# Nanobody mutations at the surface of a mycobacterial SCP domain

A tryptophan lies on a helix of the target, an SCP domain-containing protein from Mycobacteriaceae, with acidic residues, a leucine and several alanines nearby. The starting nanobody meets this site with all three CDRs.

Target sequence: MPVSVRQCARVLPAAVVVLATATVGAPDAHADNKRLNSAVVSAVYTLQHQAGCTNDVVRNNALTLAAEWHAEDMMSNRNINGDTGSDGSTPQDRANAAGFRGRAAETVAINPAIAISSLELVNQWYSNPDDMAIIRDCANNTIGVWSDNSMDRTVVVAVYGQPDLPKR

Starting nanobody: QVQLAESGGGLVQPGGSLRLSCSASGGISAFHETGWYRQAPGKQRELVASIKIGVDITTNYADSVKGRFTISRDNVEKRVYLEMNNLKPEDTAVYYCNAKYPKAEYWGQGTQVTVSS

Predicted structure:
Amino acid sequence: MPVSVRQCARVLPAAVVVLATATVGAPDAHADNKRLNSAVVSAVYTLQHQAGCTNDVVRNNALTLAAEWHAEDMMSNRNINGDTGSDGSTPQDRANAAGFRGRAAETVAINPAIAISSLELVNQWYSNPDDMAIIRDCANNTIGVWSDNSMDRTVVVAVYGQPDLPKR
Amino acid sequence: QVQLAESGGGLVQPGGSLRLSCSASGGISAFHETGWYRQAPGKQRELVASIKIGVDITTNYADSVKGRFTISRDNVEKRVYLEMNNLKPEDTAVYYCNAKYPKAEYWGQGTQVTVSS
């Protein structure tokens, strides 16, 4: 077996690459898929404006936390394919527990593969009238998005919010 | 099928320290609230420390342990810890990990902490 090229590649500072990967993985892994999550927010903004909305769609930390919880639940409990959590919680229950004050709704996308393109994800929602009713609602002016993946499953959770008014 | 596993209990002299650890089969980061309770023989189970993850992180401690015990979560190791310092004989109890989802609550089987006089 002529491995001389492989020995050179193995002598390359793989330890340096591993160390750099470990360093990047630790801080960025908790918020991984930022590009996909940002693309989802942009797509929701576009779909709302095509429906006649004039508002921005603003990221919300509580909604993002609720999305993370459900995405991780779905990755740990492969029989979950919708909005209901393993504990019976609804998107509103999770948003409330995360500290969001207002009405919440949710859309979920699942791909039986390690990844999903933002186009494929949006097409899943676009083809679903219930999801599009949520996305087109201009009162849904805040959002949290989380995605998670493994070799054979990618889940994306978007939680939409209508914040309570600060007065009665 | 969430299962919580505690570790770090044992026998320690007064003034000593122990670190309890708890993990969950689905990862501890999925819970919005985690904590530690204890039960001594003949007593009711009582809260020792809890950490709630929301927009703000909130901790709560029993008065009897304030300043001696510290609860923390480690998102990298996906564990919750209870650092117990300056242990006293009255800290002797079975310590239970607790984790809450919005509509469910889970308990570990408990780990014995004994502070021998």
């Amino acid at each position: 077996m002529p491995v001389s090229v492989r020995q050179c590649a193995r002598v390359l500072p793989a330890a340096v690459v591993v160390l750099a990967t470990a360093t990047v993985g630790a801080p960025d892994a908790h918020a991984d898929n930022k590009r996909l999550n940002s693309a989802v927010v942009s797509a929701v903004y576009t779909l709302q404006h095509q429906a006649g909305c004039t508002n921005d769609v603003v990221r919300n930390n509580a909604l993002t936390l609720a999305a993370e919880w459900h995405a991780e639940d779905m990755m740990s409990n492969r029989n979950i394919n919708g909005d209901t959590g393993s504990d019976g919680s609804t998107p509103q229950d999770r948003a409330n527990a995360a500290g969001f004050r207002g009405r919440a709704a949710e859309t979920v996308a699942i791909n039986p593969a390690i990844a999903i393109s933002s186009l494929e994800l949006v097409n899943q929602w676009y083809s679903n009238p219930d999801d599009m009713a949520i996305i087109r609602d201009c009162a849904n002016n805040t959002i949290g998005v989380w995605s998670d993946n493994s070799m054979d499953r990618t889940v994306v959770v978007a939680v939409y919010g209508q914040p309570d008014l600060p007065k009665r | 099928q969430v299962q919580l596993a505690e570790s770090g209990g044992g026998l320690v002299q007064p003034g000593g320290s122990l670190r309890l650890s708890c993990s969950a089969s689905g990862g501890i980061s999925a819970f919005h609230e985690t904590g530690w309770y204890r039960q001594a023989p003949g007593k009711q189970r009582e809260l020792v420390a809890s950490i709630k993850i929301g927009v703000d992180i909130t901790t709560n401690y029993a008065d009897s342990v304030k300043g001696r015990f510290t609860i923390s979560r480690d998102n990298v190791e996906k564990r919750v810890y209870l650092e117990m310092n300056n242990l006293k004989p009255e800290d002797t109890a079975v310590y239970y990990c607790n984790a809450k989802y919005p509509k469910a609550e889970y308990w570990g089987q408990g780990t014995q902490v004994t502070v021998s006089s």

All structures and mutational effects here come from computation, not from experiment. Numbering is sequential along each chain and follows no antibody scheme. Each mutant is compared with its parent, the best design so far.

## 1. P102L and K103R

P102L with K103R is expected to reduce affinity. In the parent's CDR3, Pro102 rests against target Ser89, Asp93, Arg94 and Ala97, while Lys103 forms a salt bridge with target Asp93 and a backbone hydrogen bond to Asp87. The mutant cannot be placed reliably, leaving the cause unresolved.

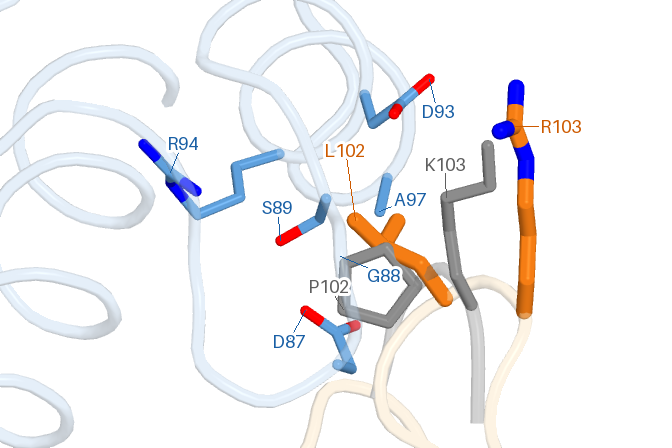
P102L and K103R overlaid on the parent's pose near target Asp87, Asp93 and Arg94, with old side chains gray, new ones orange and target residues blue. The close-ups each come from a single predicted structure, whose polar contacts are dashed; only those that persist from model to model count as bonds in the text.

## 2. S29D and Y101N

S29D with Y101N is predicted to be strongly deleterious. The parent's Ser29 (CDR1) hydrogen-bonds to target Glu72, and its Tyr101 (CDR3) lies against target Asp87. No dependable pose emerges, though charge repulsion and loss of the ring are both plausible causes.

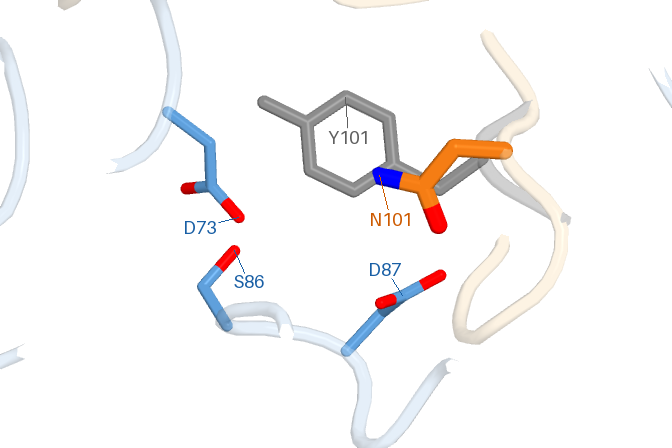
Y101N overlaid on the parent's pose beside target Asp73, Ser86 and Asp87.

## 3. S29L and P102A

Together, S29L and P102A are expected to reduce affinity. Leucine cannot reproduce serine's hydrogen bond to target Glu72, and alanine offers less surface to target Arg94 and Ala97. Either might matter, but the mutant's placement is uncertain.

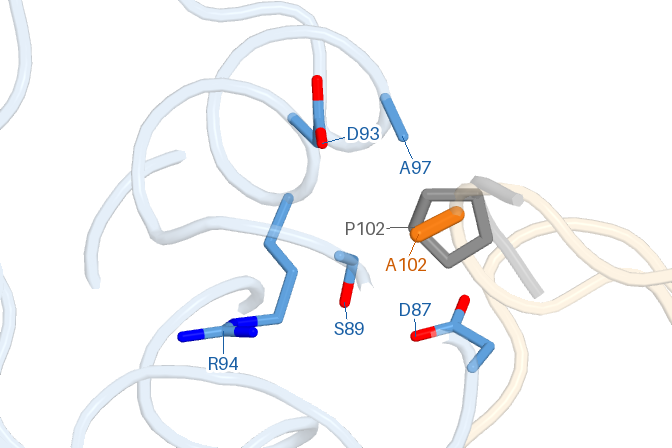
P102A near target Ser89, Asp93, Arg94 and Ala97.

## 4. V55M and P102F

V55M with P102F is expected to reduce affinity sharply. The parent's Val55 (CDR2) contacts target Ala62 and Gly99 and shares a main-chain hydrogen bond with Ala98. Both replacements are bulkier and may not fit, although there is no trustworthy pose to confirm this.

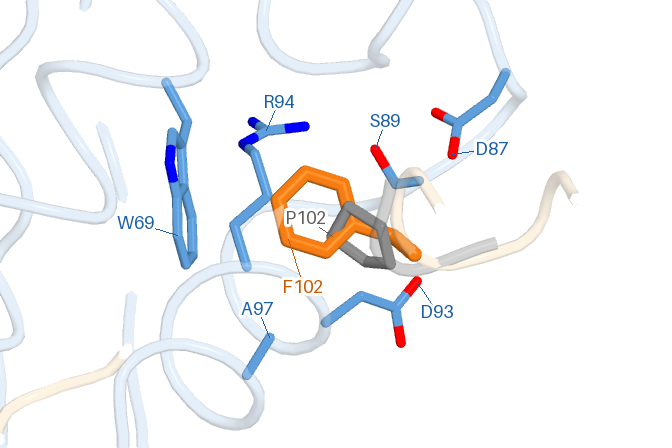
P102F near target Trp69, Arg94 and Ala97.

## 5. S29G

S29G is predicted to be neutral. The hydrogen bond to target Glu72 gives way to a glancing contact, and the nanobody shifts, separating its His32 from target Ala97 and its Ile53 from target Leu65. The serine hydroxyl thus appears dispensable. The parent is retained.

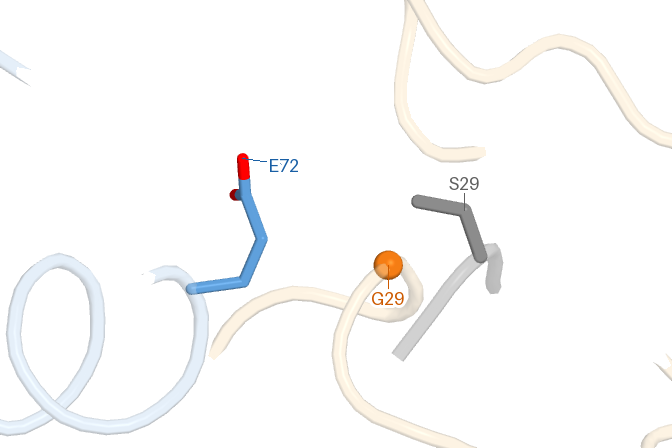
S29G beside target Glu72.

## 6. S29R and V55P

S29R with V55P is expected to enhance affinity. The nanobody's Arg29 finds no stable partner, and its Pro55 loses the main-chain bond to target Ala98. The benefit may instead come from repositioning: nanobody Ile28 meets target Asp73, nanobody Lys78 forms a salt bridge with target Glu68, and nanobody Pro102 trades target Ser89 for Trp69. Neither mutation can be credited alone, and both enter the new parent.

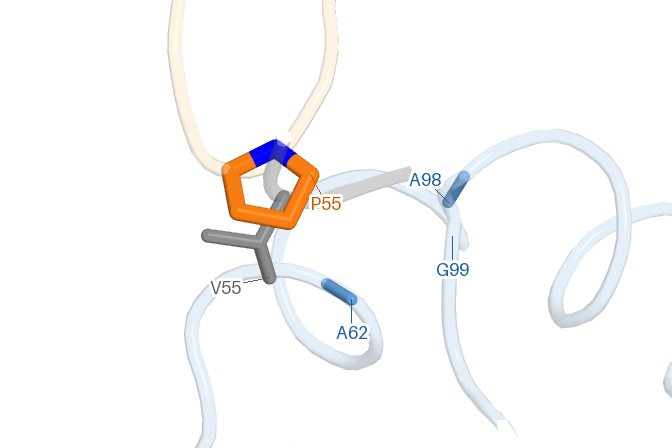
V55P near target Ala62, Ala98 and Gly99.

## 7. I53N

I53N is predicted to be deleterious. The parent's Ile53 sits against target Leu65, whereas asparagine only grazes Leu65 and Trp69. Nanobody Pro55 gains contact with target Ala62, but this apparently cannot replace the hydrophobic pairing.

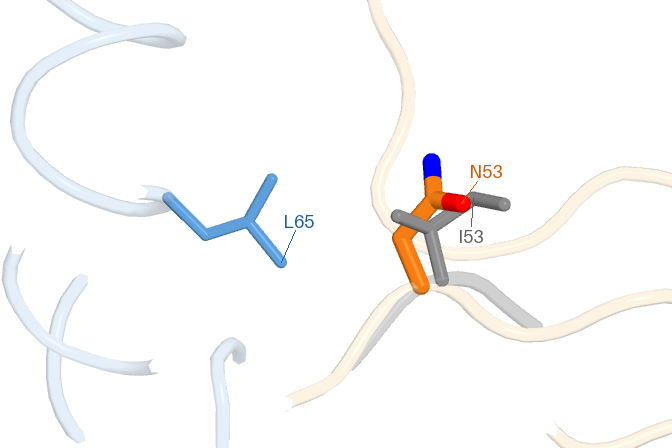
I53N beside target Leu65.

## 8. P102Y and K103N

For P102Y with K103N, a large reduction in affinity is expected, and the pose is unresolved. Tyrosine may crowd the space that proline occupies against target Trp69, Arg94 and Ala97, while uncharged asparagine cannot form the salt bridge to target Asp93.

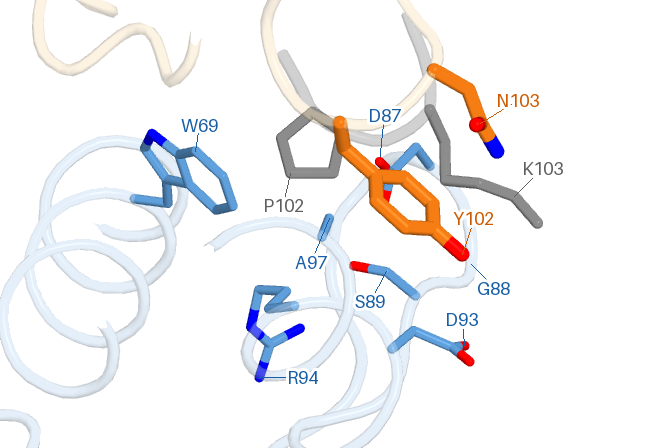
P102Y and K103N near target Trp69, Asp87, Asp93 and Arg94.

## 9. K103S

K103S is predicted to be strongly deleterious. The parent's lysine runs along target Asp87 and Ser89 to pair with Asp93; with serine, no reliable pose is found. This single mutation isolates the lysine side chain, whose reach and positive charge probably both suit the acidic patch.

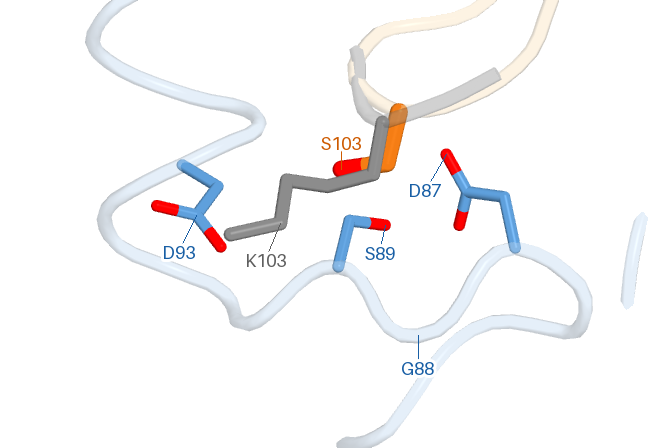
K103S near target Asp87, Ser89 and Asp93.

## 10. G54Y and Y101N

G54Y with Y101N is expected to reduce affinity greatly. The parent's Gly54 (CDR2) skims target Leu65 and Ala98. Its Tyr101 contacts target Trp69 and Asp87 and hydrogen-bonds to the Trp69 backbone. The mutant's placement is uncertain, but Y101N also occurs in mutant 2, making it a suspect.

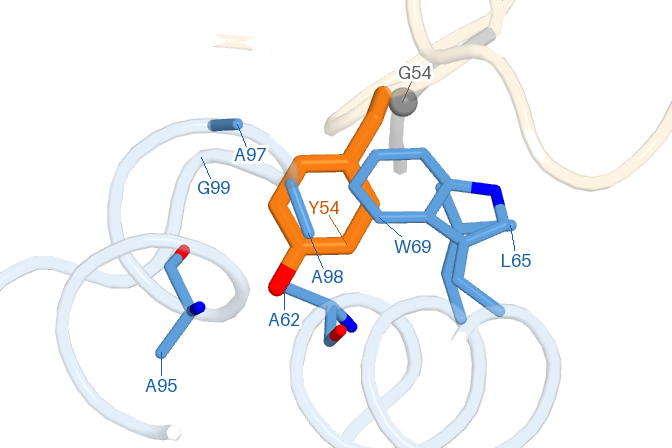
G54Y overlaid on the parent's pose near target Leu65, Trp69 and Ala98.

## 11. F31S and Y101H

F31S with Y101H is predicted to be highly deleterious. CDR1 position 31 only brushes target Trp69 with either side chain. Nanobody His101 keeps contact with target Asp87 but loses Trp69, and a shift breaks the Ile28 and Lys78 contacts gained in mutant 6. These losses may explain the result, though neither mutation is isolated.

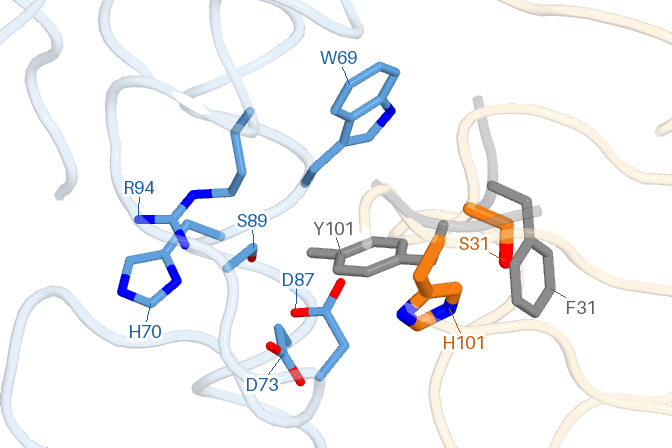
F31S and Y101H near target Trp69, Asp73 and Asp87.

## 12. G27L and I53L

Combining G27L and I53L is expected to reduce affinity. CDR1 position 27 loses its backbone hydrogen bond to target Ser76, and nanobody Leu53 scarcely reaches target Leu65, suggesting that shape matters as well as hydrophobicity. The shifted nanobody gains a salt bridge from its Arg29 to target Glu72 but gives up its Ile28 and Lys78 contacts.

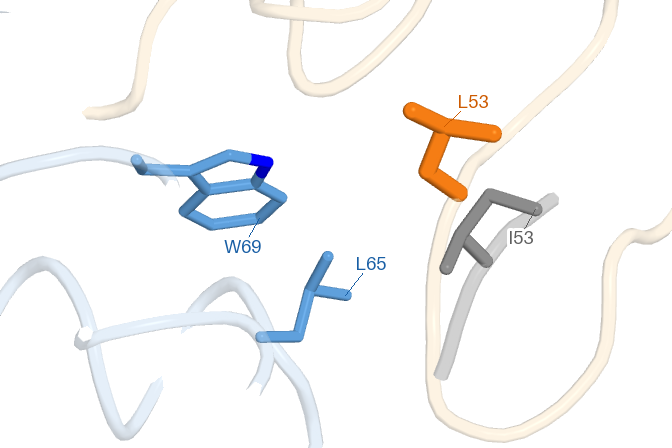
I53L beside target Leu65 and Trp69.

## 13. H32T and P102R

H32T with P102R is predicted to be severely deleterious. The parent's His32 (CDR1) and Pro102 both lean on target Trp69 and Ala97. A long cation beside target Arg94 could be unfavorable, but without a credible pose this remains conjecture.

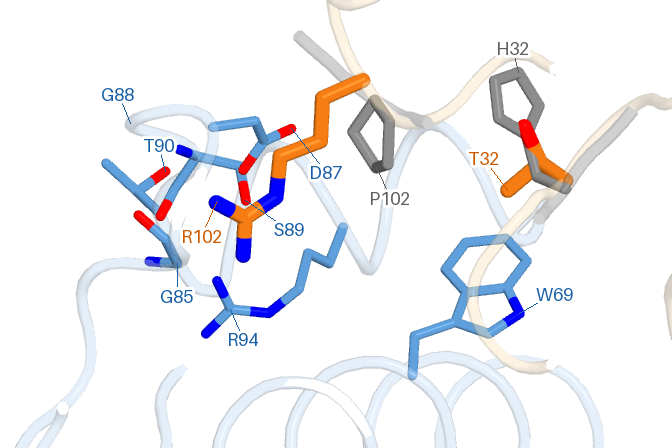
H32T and P102R overlaid on the parent's pose near target Trp69, Asp87 and Arg94.

## 14. G27D and Y101H

G27D with Y101H is expected to reduce affinity. Nanobody Asp27 keeps the backbone bond to target Ser76 but brings a like charge near Glu72. Nanobody positions 101 and 102 both lose target Trp69, and the Ile28 and Lys78 contacts vanish as the nanobody moves. Its Arg29 and Ala30 now engage target Glu72, the former through a salt bridge, apparently without making up the loss.

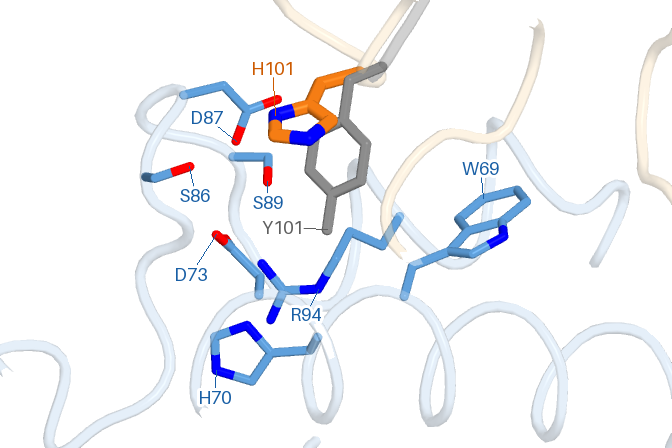
Y101H near target Trp69, Asp73 and Asp87.

## 15. Y101M

Y101M is predicted to be beneficial. Methionine gives up tyrosine's interactions with target Trp69 and lies against target Asp73 and Asp87. The nanobody shifts and loses its Ile28 and Lys78 contacts, but its Gly26 backbone hydrogen-bonds to target Ser76, and its Arg29 rests on target Glu72 and forms a salt bridge with Glu68. A flexible, nonpolar side chain may permit this reseating of CDR1. The mutant becomes the parent.

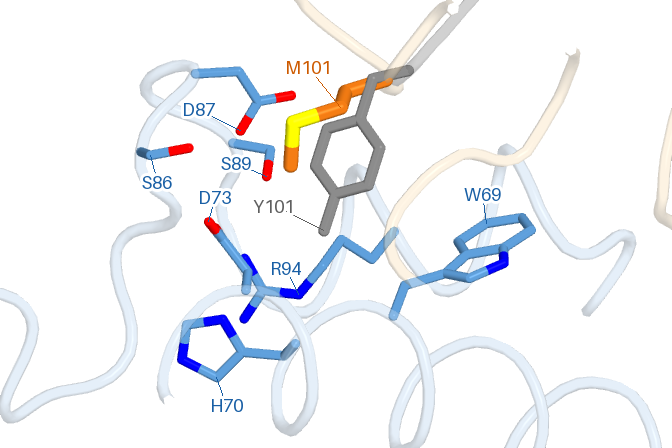
Y101M near target Trp69, Asp73 and Asp87.

## 16. A30W and P55N

A30W with P55N is predicted to be deleterious. Nanobody Trp30 keeps alanine's contacts with target Glu72 and Asp73 and adds Ser76 and Asn77. Nanobody Asn55 restores the main-chain bond to target Ala98, which proline only grazes. These added contacts do not explain the outcome.

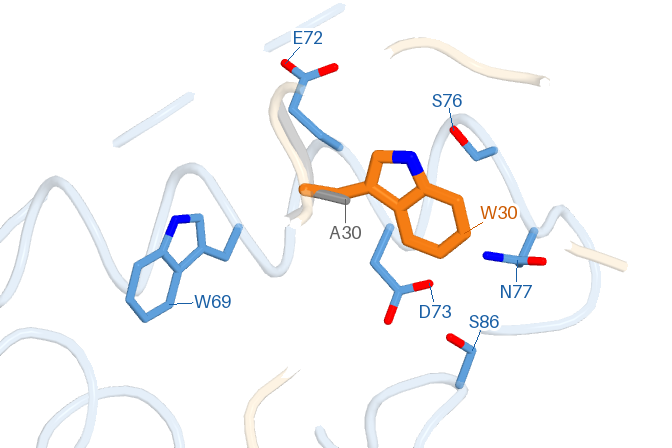
A30W near target Glu72, Asp73, Ser76 and Asn77.

## 17. H32V and P102L

H32V with P102L is expected to enhance affinity. Nanobody Val32 meets target Trp69, as histidine does. Nanobody Leu102 retains target Arg94 and Ala97, adds Ser89 and Asp93, and makes a backbone hydrogen bond to Asp87. Elsewhere, the nanobody's Arg29 reaches target Trp146 and its Ala104 leaves target Asp87. Fuller packing may explain the gain, though neither mutation is isolated. P102L also occurs in mutant 1, so that result may reflect K103R or the different surrounding residues. Both H32V and P102L are kept.

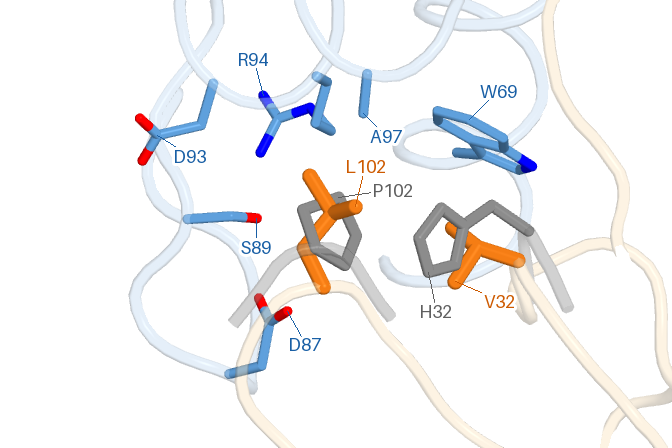
H32V and P102L near target Trp69, Asp87, Asp93, Arg94 and Ala97.

## What the target wants from a binder

The best design is mutant 17, carrying S29R, H32V, V55P, Y101M and P102L. It is expected to bind far better than the starting nanobody, and its interface is modelled with confidence.

Final nanobody: QVQLAESGGGLVQPGGSLRLSCSASGGIRAFVETGWYRQAPGKQRELVASIKIGPDITTNYADSVKGRFTISRDNVEKRVYLEMNNLKPEDTAVYYCNAKMLKAEYWGQGTQVTVSS

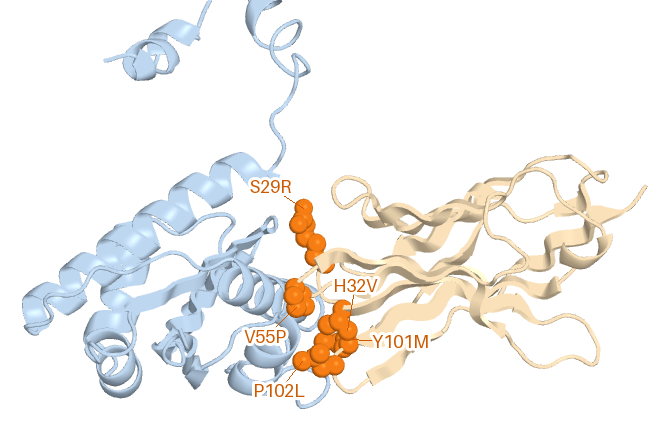
The final complex, with the target pale blue, the nanobody pale orange and side chains that differ from the start as orange spheres.

The predictions favor positive charges facing the target's acidic patches. The clearest case is nanobody Lys103 at target Asp93, joined in the final pose by nanobody Arg29 at target Glu68. They also favor medium-sized nonpolar side chains: nanobody Val32 on target Trp69, Ile53 on target Leu65, Met101 against target Asp73 and Asp87, and Leu102 against target Arg94 and Ala97. The nanobody's compact Ala30 and Pro55, and backbone hydrogen bonds to target Ser76 and Asp87, complete the interface.

Single mutations argue against a short, uncharged residue at nanobody position 103 and a polar one at 53. With less certainty, double mutants disfavor aromatics or arginine at 102, asparagine or histidine at 101, and acidic residues near target Glu72. Extra contacts alone do not ensure higher predicted affinity.